Notebook on a 65-residue minibinder against a YkgJ family cysteine cluster protein

The target is a YkgJ family cysteine cluster protein from Myxococcota, and the site poses a mixed chemical problem. Greasy side chains, among them the target's Leu47, Leu97, Leu105, Phe107 and Leu109, lie close to acids such as Glu112 and Asp114 and to arginines such as Arg119 and Arg166. A binder has to cover the first group without placing the wrong charge beside the others. Every structure and every outcome below is a model's computed opinion of the interface, not a laboratory measurement, and whether any of these designs really binds is unknown.

Target sequence: MSLALDPEAALASLRTLHEAIDREVDLLNEEHAERLRCGPGCSACCLDGLTVEAVEAERICRAHPDLLRDTEPHPIGACAFLDGEGSCRVYADRPSLCRSQGLPLRFLLEDEHDEVVERRDICPLNLEGGPPLEELVEEACWLLGPAELRLAAIADAFSTEGKRERVALRGLFERDRPSNRESR

Starting binder sequence: MSEEDEEMFAELEERNGQKFSDYFDRIIKLKKEGGQFLLYLMMQVQNEFEDKEAIKFFIRIVLEQ

Folding the sequences together gives this model.
């Protein structure tokens, strides 16, 4: 039996997923235009210590090899990919989790009694300029879950042993380097 | 954390290893910072842990305040 997917197919699927996310996000950005303050130079959501699926890390590595080889990560305390002006150096190739930040988010989780509860959140910078978060209709919020489920399937297809592992974004700057350069 | 939480934490860490304590530390940090990644992290917890008691512990900690 031939393989169902290969690494190249998984990367193509990832690009399609990222484009689909962007289309849906664009609709919500338009709906919330008066409240959203997101844009170049805004880094409030660019936390240090973020991890991504390996297939997402691979997209960044393939698109930005010179950046990863020739530059230093942003200092500890914020995302390694920020530049000195607070802009993302890999914006076009951002992982899925970065593409919906800033929007009103909703998530359905099961509490300790196995009852479904809804939680909502929004970047503090975007609290003003629109209805209270709790009053938004469900369709005005980005629902966490569906895109991430699709990402998980792509990540599984990308893995060589069927085990997904998360990759720290900061760790991408520690790619294969001359480790055995001895004194000469 | 209460004494009950500390005992449960120890049991869950033993069963789930360093991954459990790493996620706990990330959750506590995000609760203090108030950013949007807390919800994303909770979604990751539900997807990446098989131990239902660990998931419920994390959910309770997030919902407590």
């Amino acid at each position: 039996m031939s393989l169902a997917l290969d690494p190249e197919a998984a990367l193509a699927s990832l690009r399609t997923l990222h484009e689909a996310i962007d289309r849906e996000v664009d609709l919500l950005n338009e709906e919330h235009a008066e409240r959203l303050r997101c844009g170049p130079g805004c880094s409030a959501c660019c936390l240090d210590g973020l991890t991504v699926e390996a297939v997402e890390a691979e997209r960044i590595c393939r698109a930005h090899p010179d950046l990863l080889r020739d530059t230093e990560p942003h200092p500890i305390g914020a995302c390694a990919f920020l530049d000195g002006e607070g802009s993302c150096r890999v914006y076009a190739d951002r992982p899925s989790l970065c593409r919906s930040q800033g929007l009103p988010l909703r998530f359905l989780l099961e509490d300790e009694h196995d009852e479904v509860v809804e939680r909502r959140d929004i970047c503090p910078l975007n609290l003003e300029g629109g209805p209270p978060l709790e009053e938004l209709v469900e369709e005005a919020c980005w629902l966490l879950g569906p895109a991430e489920l699709r990402l998980a399937a792509i990540a599984d297809a990308f893995s060589t042993e069927g085990k997904r592992e998360r990759v720290a974004l900061r760790g991408l700057f520690e790619r294969d380097r001359p480790s055995n350069r001895e004194s000469r | 954390m209460s004494e009950e939480d500390e005992e449960m934490f120890a049991e869950l860490e033993e069963r789930n290893g360093q991954k459990f304590s790493d996620y706990f530390d990330r959750i506590i940090k995000l609760k203090k910072e108030g950013g949007q990644f807390l919800l994303y992290l909770m979604m990751q917890v539900q997807n990446e842990f098989e131990d239902k008691e660990a998931i419920k512990f994390f959910i309770r900690i997030v919902l407590e305040q």

Trial 1 made the mutation Gln36Arg in the starting design. By the model, binding was about as likely as before, so the start remained the best design so far. Gln36, in a loop of the binder, had hydrogen-bonded to the target's backbone at Gly102, Leu103 and Asp121. Arg36 instead hydrogen-bonded to the backbone of the target's Ala44 and lay against Cys45. One set of polar contacts probably made up for the other.

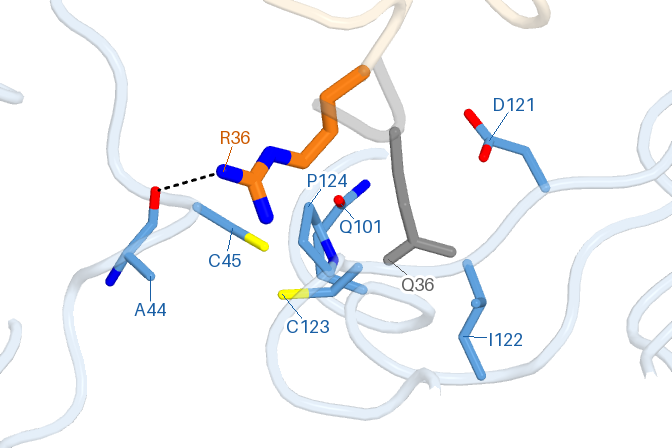
Close-up of Gln36Arg, with the old side chain in gray, the new one in orange and target residues including Ala44, Cys45 and Asp121 in blue. Each close-up shows one of several predicted models, with close polar atoms joined by dashes; some don't hold up in repeat predictions, and the text doesn't count them.

Trial 2 combined Gln36Phe + Lys56Tyr, again in the starting design. The prediction did not move appreciably, and neither mutation was kept. Phe36 gave up the loop's backbone hydrogen bonds for packing against the target's Ala44, Cys45, Leu47, Cys123 and Pro124. On helix 4, Lys56 had formed a salt bridge with the target's Asp114; Tyr56 hydrogen-bonded to the backbone of Asp111 instead. Greasy contact gained and polar contact lost may have balanced, though the pair cannot be separated.

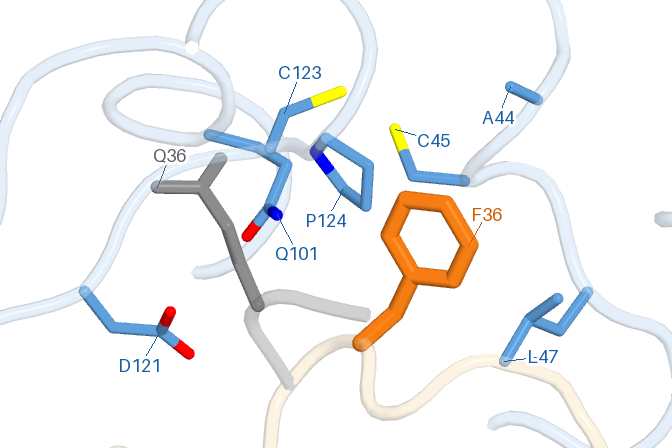
Close-up of Gln36Phe near the target's Ala44, Cys45, Leu47, Cys123 and Pro124.

Trial 3 tested Phe37Leu, one position along the same loop. It scored level with the best design so far, which stayed unchanged. Phe37 had nestled among the target's Cys45, Leu47, Leu50, Leu97 and Gln101, whereas the smaller Leu37 kept only Leu47 and Leu50. Leucine is still greasy, which may be why the narrower contact cost nothing noticeable.

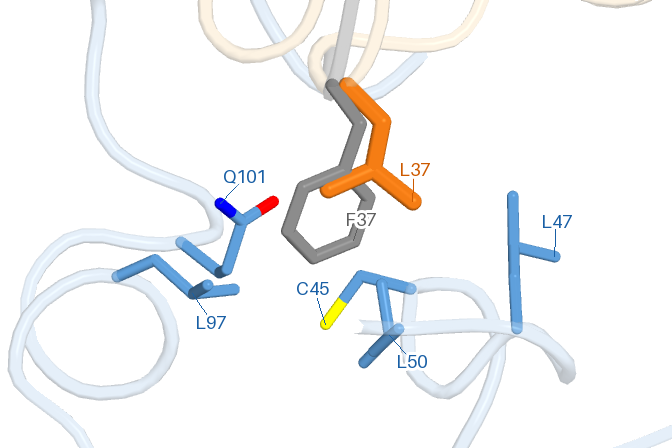
Close-up of Phe37Leu beside the target's Cys45, Leu47, Leu50, Leu97 and Gln101.

Trial 4 tested Met42Ile on helix 3. The modelled interaction became neither stronger nor weaker, and the starting design was retained. Met42 had packed against the target's Phe107, which Ile42 only grazed. Nearby, the binder's Met43 picked up the target's Leu144, while Gln46 let go of Phe107. These small exchanges may have cancelled out.

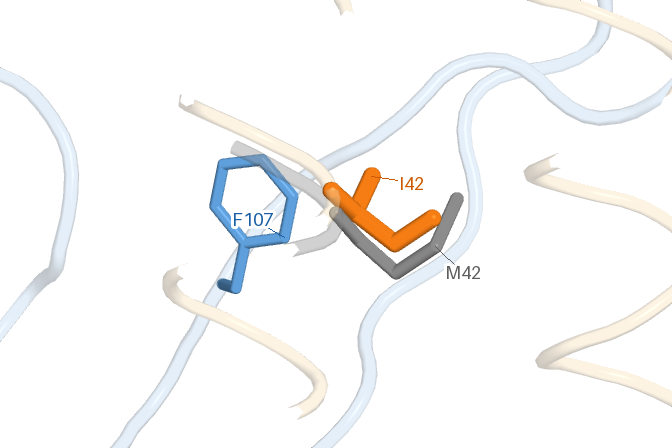
Close-up of Met42Ile facing the target's Phe107.

Trial 5 tested Ile59Ala on helix 4. This scored above the start and became the best design so far, carrying Ala59 forward. Ile59 had packed against the target's Leu109 and Asp111; Ala59 made only slight contact with Leu109 and Glu110. The binder's Met42 and Leu63, however, both now reached Leu109. A likely reading is that the smaller side chain left room for these neighbors to cover the greasy spot.

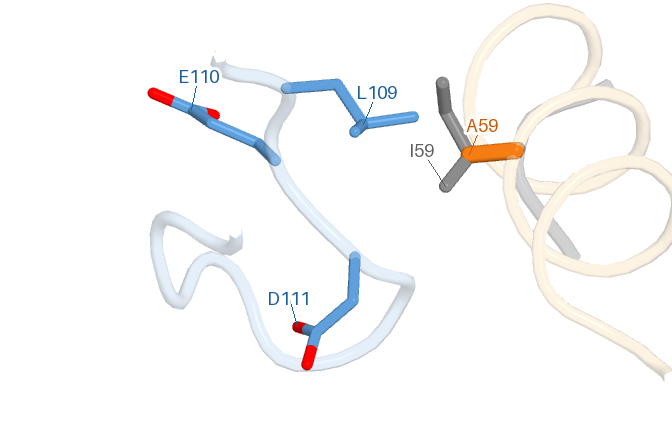
Close-up of Ile59Ala near the target's Leu109, Glu110 and Asp111.

Trial 6 added Leu38Lys, on helix 3. The model predicted a loss, and Leu38 was kept. Leu38 had made only a light contact with the target's Asp121. Lysine carries the opposite charge to that aspartate, yet Lys38 settled into no steady contact with the target at all. Elsewhere, the binder's Leu63 lost its packing on the target's Asp111 and Val117. The contacts explain the drop only in part.

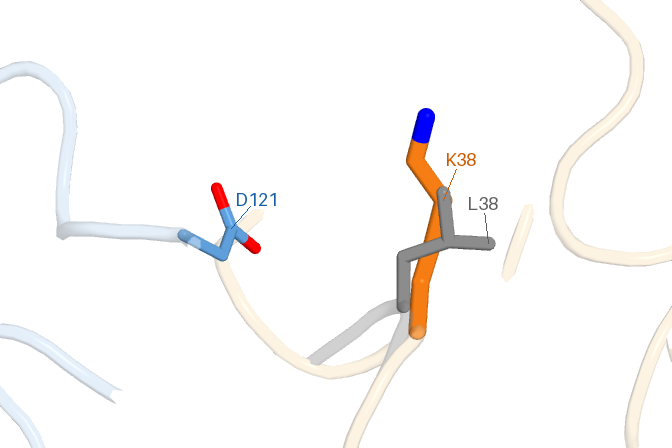
Close-up of Leu38Lys near the target's Asp121.

Trial 7 paired Ile28Glu + Arg60Lys, on helices 2 and 4. Predicted binding stayed about where it was, so the Ala59 design stood. Residue 28 had no steady contact with the target before or after. Arg60 had made a salt bridge with the target's Glu112, while Lys60 kept the positive charge but barely met that acid. The lost bridge may have contributed little to begin with, although a change at residue 28 could have masked its cost.

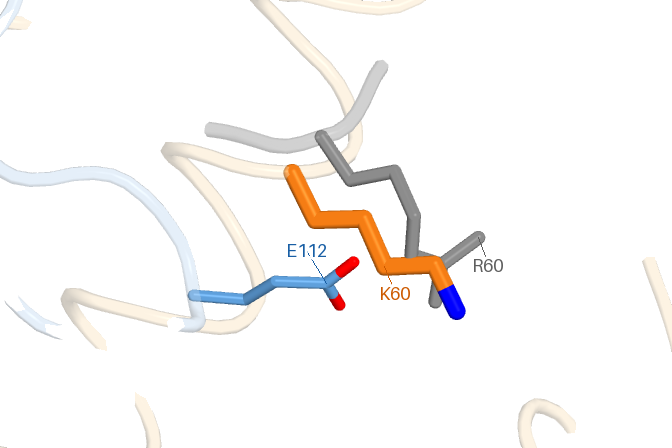
Close-up of Arg60Lys beside the target's Glu112.

Trial 8 returned to helix 4 with Ala59Lys. The mutation is predicted to diminish binding by a large margin, and alanine stayed. Although acids lie nearby on the target, Lys59 formed no salt bridge with them and instead packed on Leu109. The binder's Met42 lost its own contact with Leu109, and Lys56 lost its salt bridge with the target's Asp114. A long, charged side chain probably suits this greasy spot poorly and crowds the neighbors that alanine tolerates.

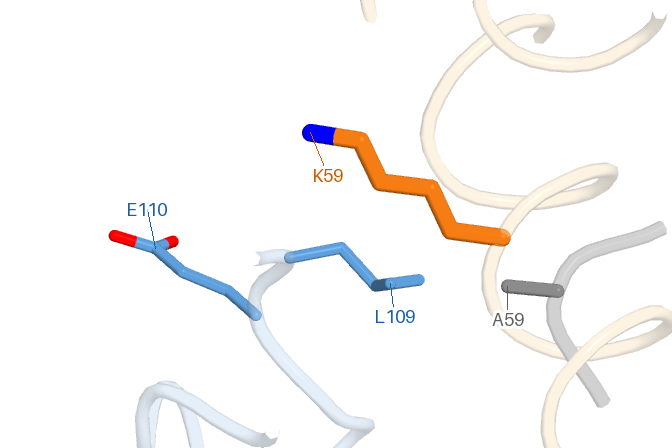
Close-up of Ala59Lys at the target's Leu109 and Glu110.

Trial 9 combined Leu39Glu + Tyr40Val on helix 3. The pair was less likely to bind, by the model, and was dropped. Leu39 had packed against the target's Phe107, Arg119, Arg120 and Asp121. Glu39 gained a salt bridge with Arg119 but also put a negative charge near Asp121, and it lost Arg120. Val40 still met the target's Leu97, as Tyr40 had. Repulsion from Asp121 may have offset the new bridge, but the two mutations were not tested apart.

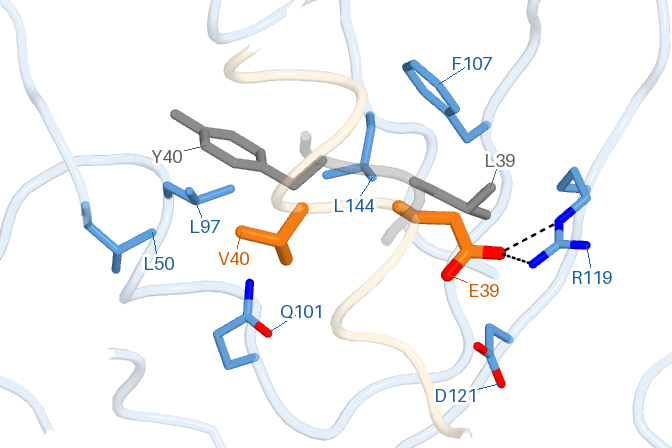
Close-up of Leu39Glu and Tyr40Val among the target's Leu97, Phe107, Arg119 and Asp121.

Trial 10 tested Phe37Gln in the loop. The score held steady, and Phe37 was retained. Gln37 kept packing on the target's Leu47 and hydrogen-bonded to Gln101, but it gave up Cys45, Leu50 and Leu97. The binder's Tyr40 meanwhile gained a hydrogen bond to the target's Ser100 and packed on Leu105. Those polar gains may have paid for the lost greasy contact.

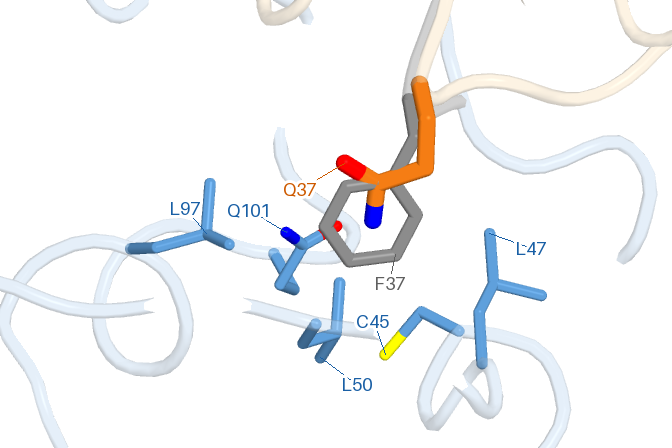
Close-up of Phe37Gln near the target's Leu47, Leu50, Leu97 and Gln101.

Trial 11 tested Glu48Ile on helix 3. No clear predicted gain or loss followed, and Glu48 stayed. Glu48 had formed a salt bridge with the target's Arg166, while Ile48 had no steady contact with the target. The bridge looked like a clear asset, so its removal might have been expected to hurt; the contacts do not show why it did not.

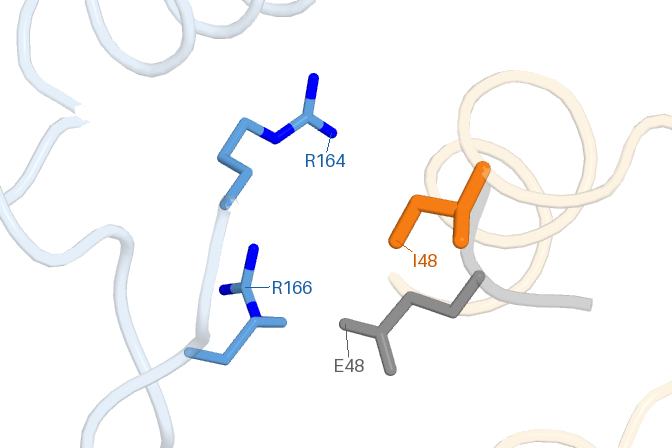
Close-up of Glu48Ile near the target's Arg164 and Arg166.

Trial 12 combined Met43Ala + Gln44Tyr, neighbors on helix 3. The modelled interaction got stronger, and both mutations were carried forward alongside Ala59. Met43 had packed on the target's Phe107, Leu144 and Glu148; Ala43 kept Phe107 and Glu148. Gln44 had only brushed the target's Thr51 and Arg166, whereas Tyr44 packed firmly on Glu148 and Arg166. The binder's Tyr40 also gained a hydrogen bond to the target's Ser100. The aromatic ring's broader contact may have helped, but this trial cannot divide the credit.

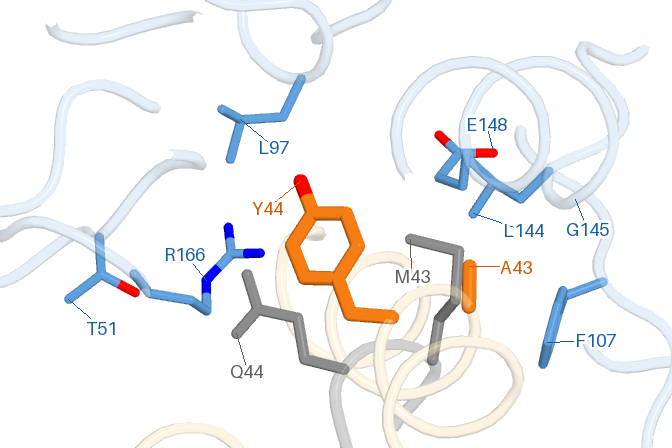
Close-up of Met43Ala and Gln44Tyr near the target's Phe107, Leu144, Glu148 and Arg166.

Trial 13 combined Gln36Ile + Ala43Phe. Predicted binding fell far below the best design so far, which was left unchanged. Ile36 packed on the target's Leu105, Asp121, Ile122 and Cys123 but lost Gln36's hydrogen bonds to the backbone of Gly102 and Leu103. Phe43 added contacts with the target's Gly145 and Leu149, yet the binder's Tyr44 lost Glu148 and Asn47 lost its hydrogen bond to that residue's backbone. Bulk at position 43 may have disturbed its neighbors, though Ile36 could share the blame.

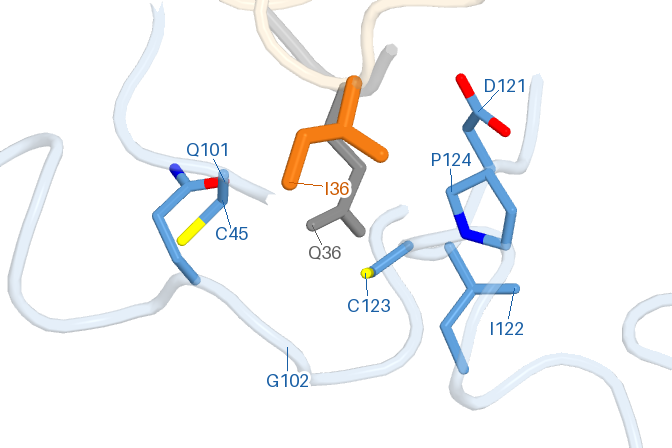
Close-up of Gln36Ile near the target's Gly102, Asp121, Ile122 and Cys123.

Trial 14 combined Gln36Arg + Met42Leu. This pair is predicted to boost binding, and it joined Ala43, Tyr44 and Ala59 in the best design so far. Arg36 exchanged Gln36's backbone hydrogen bonds for packing on the target's Pro124. Leu42 stayed on Phe107 but left Leu109. Elsewhere, the binder's Lys29 and Tyr40 gained hydrogen bonds to the target's backbone, at Asp48 and Gln101 respectively. Those added polar contacts may account for the gain, but neither mutation can be credited alone.

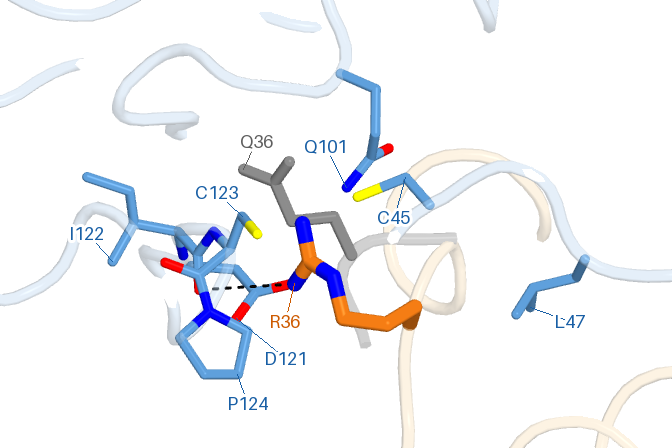
Close-up of Gln36Arg near the target's Cys45, Asp121, Cys123 and Pro124.

Trial 15 tested Ala43Met, restoring the starting residue at that position. It scored far below the best design so far, and Ala43 was retained. Met43 packed on the target's Phe107 and Leu144 but lost Glu148. The binder's Lys29 lost its hydrogen bond to the backbone of Asp48, and Phe37 lost Leu50. The larger side chain probably fitted less well beside the residues now around it, even though it made greasy contacts of its own.

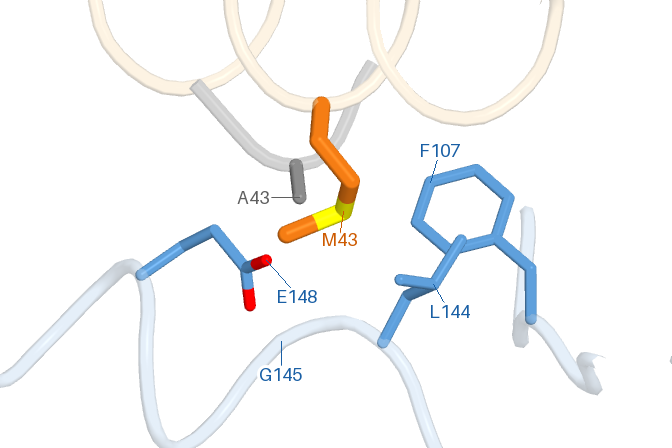
Close-up of Ala43Met near the target's Phe107, Leu144, Gly145 and Glu148.

The best design overall was the one reached in trial 14, carrying Gln36Arg + Met42Leu + Met43Ala + Gln44Tyr + Ile59Ala. It is predicted to be far more likely to bind than the start, and its modelled interface is confident.

Final binder sequence: MSEEDEEMFAELEERNGQKFSDYFDRIIKLKKEGGRFLLYLLAYVQNEFEDKEAIKFFARIVLEQ

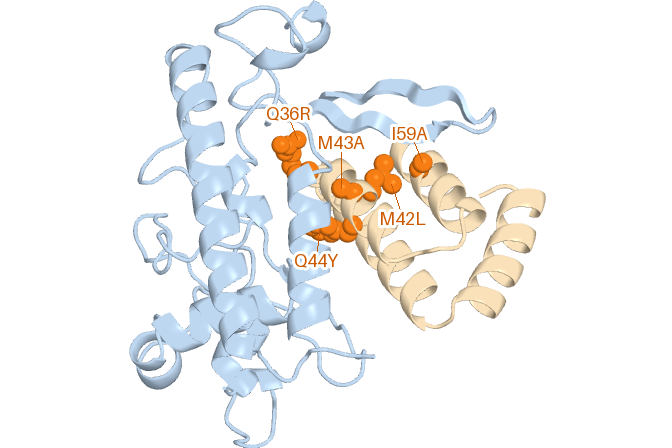
The whole final complex, with the target in pale blue, the binder in pale orange and the side chains that differ from the start as orange spheres.

Taken together, the predictions favor a binder whose helix 3 carries most of the interface. Position 43 calls for a small side chain: methionine alone lowered the prediction sharply in the later design, and phenylalanine did so as part of a pair. Position 59 also favors alanine, with isoleucine weaker and lysine much weaker. Greasy residues at 39 and 42 suit the target's Phe107, and tyrosines at 40 and 44 add both packing and polar reach, though the evidence for 39, 40 and 44 comes from paired mutations. At 42, isoleucine changed nothing, and leucine was favored only together with Arg36. The loop is more forgiving: position 37 accepted phenylalanine, leucine or glutamine, and arginine at 36 was neutral alone but part of a gain later. Salt bridges from Glu48 to the target's arginines and from Lys56 to Asp114 look sensible, yet losing Glu48's cost nothing visible. What the predictions advise against is bulk at 43, a long charged chain at 59, lysine at 38 and, more tentatively, a negative charge at 39 near the target's Asp121.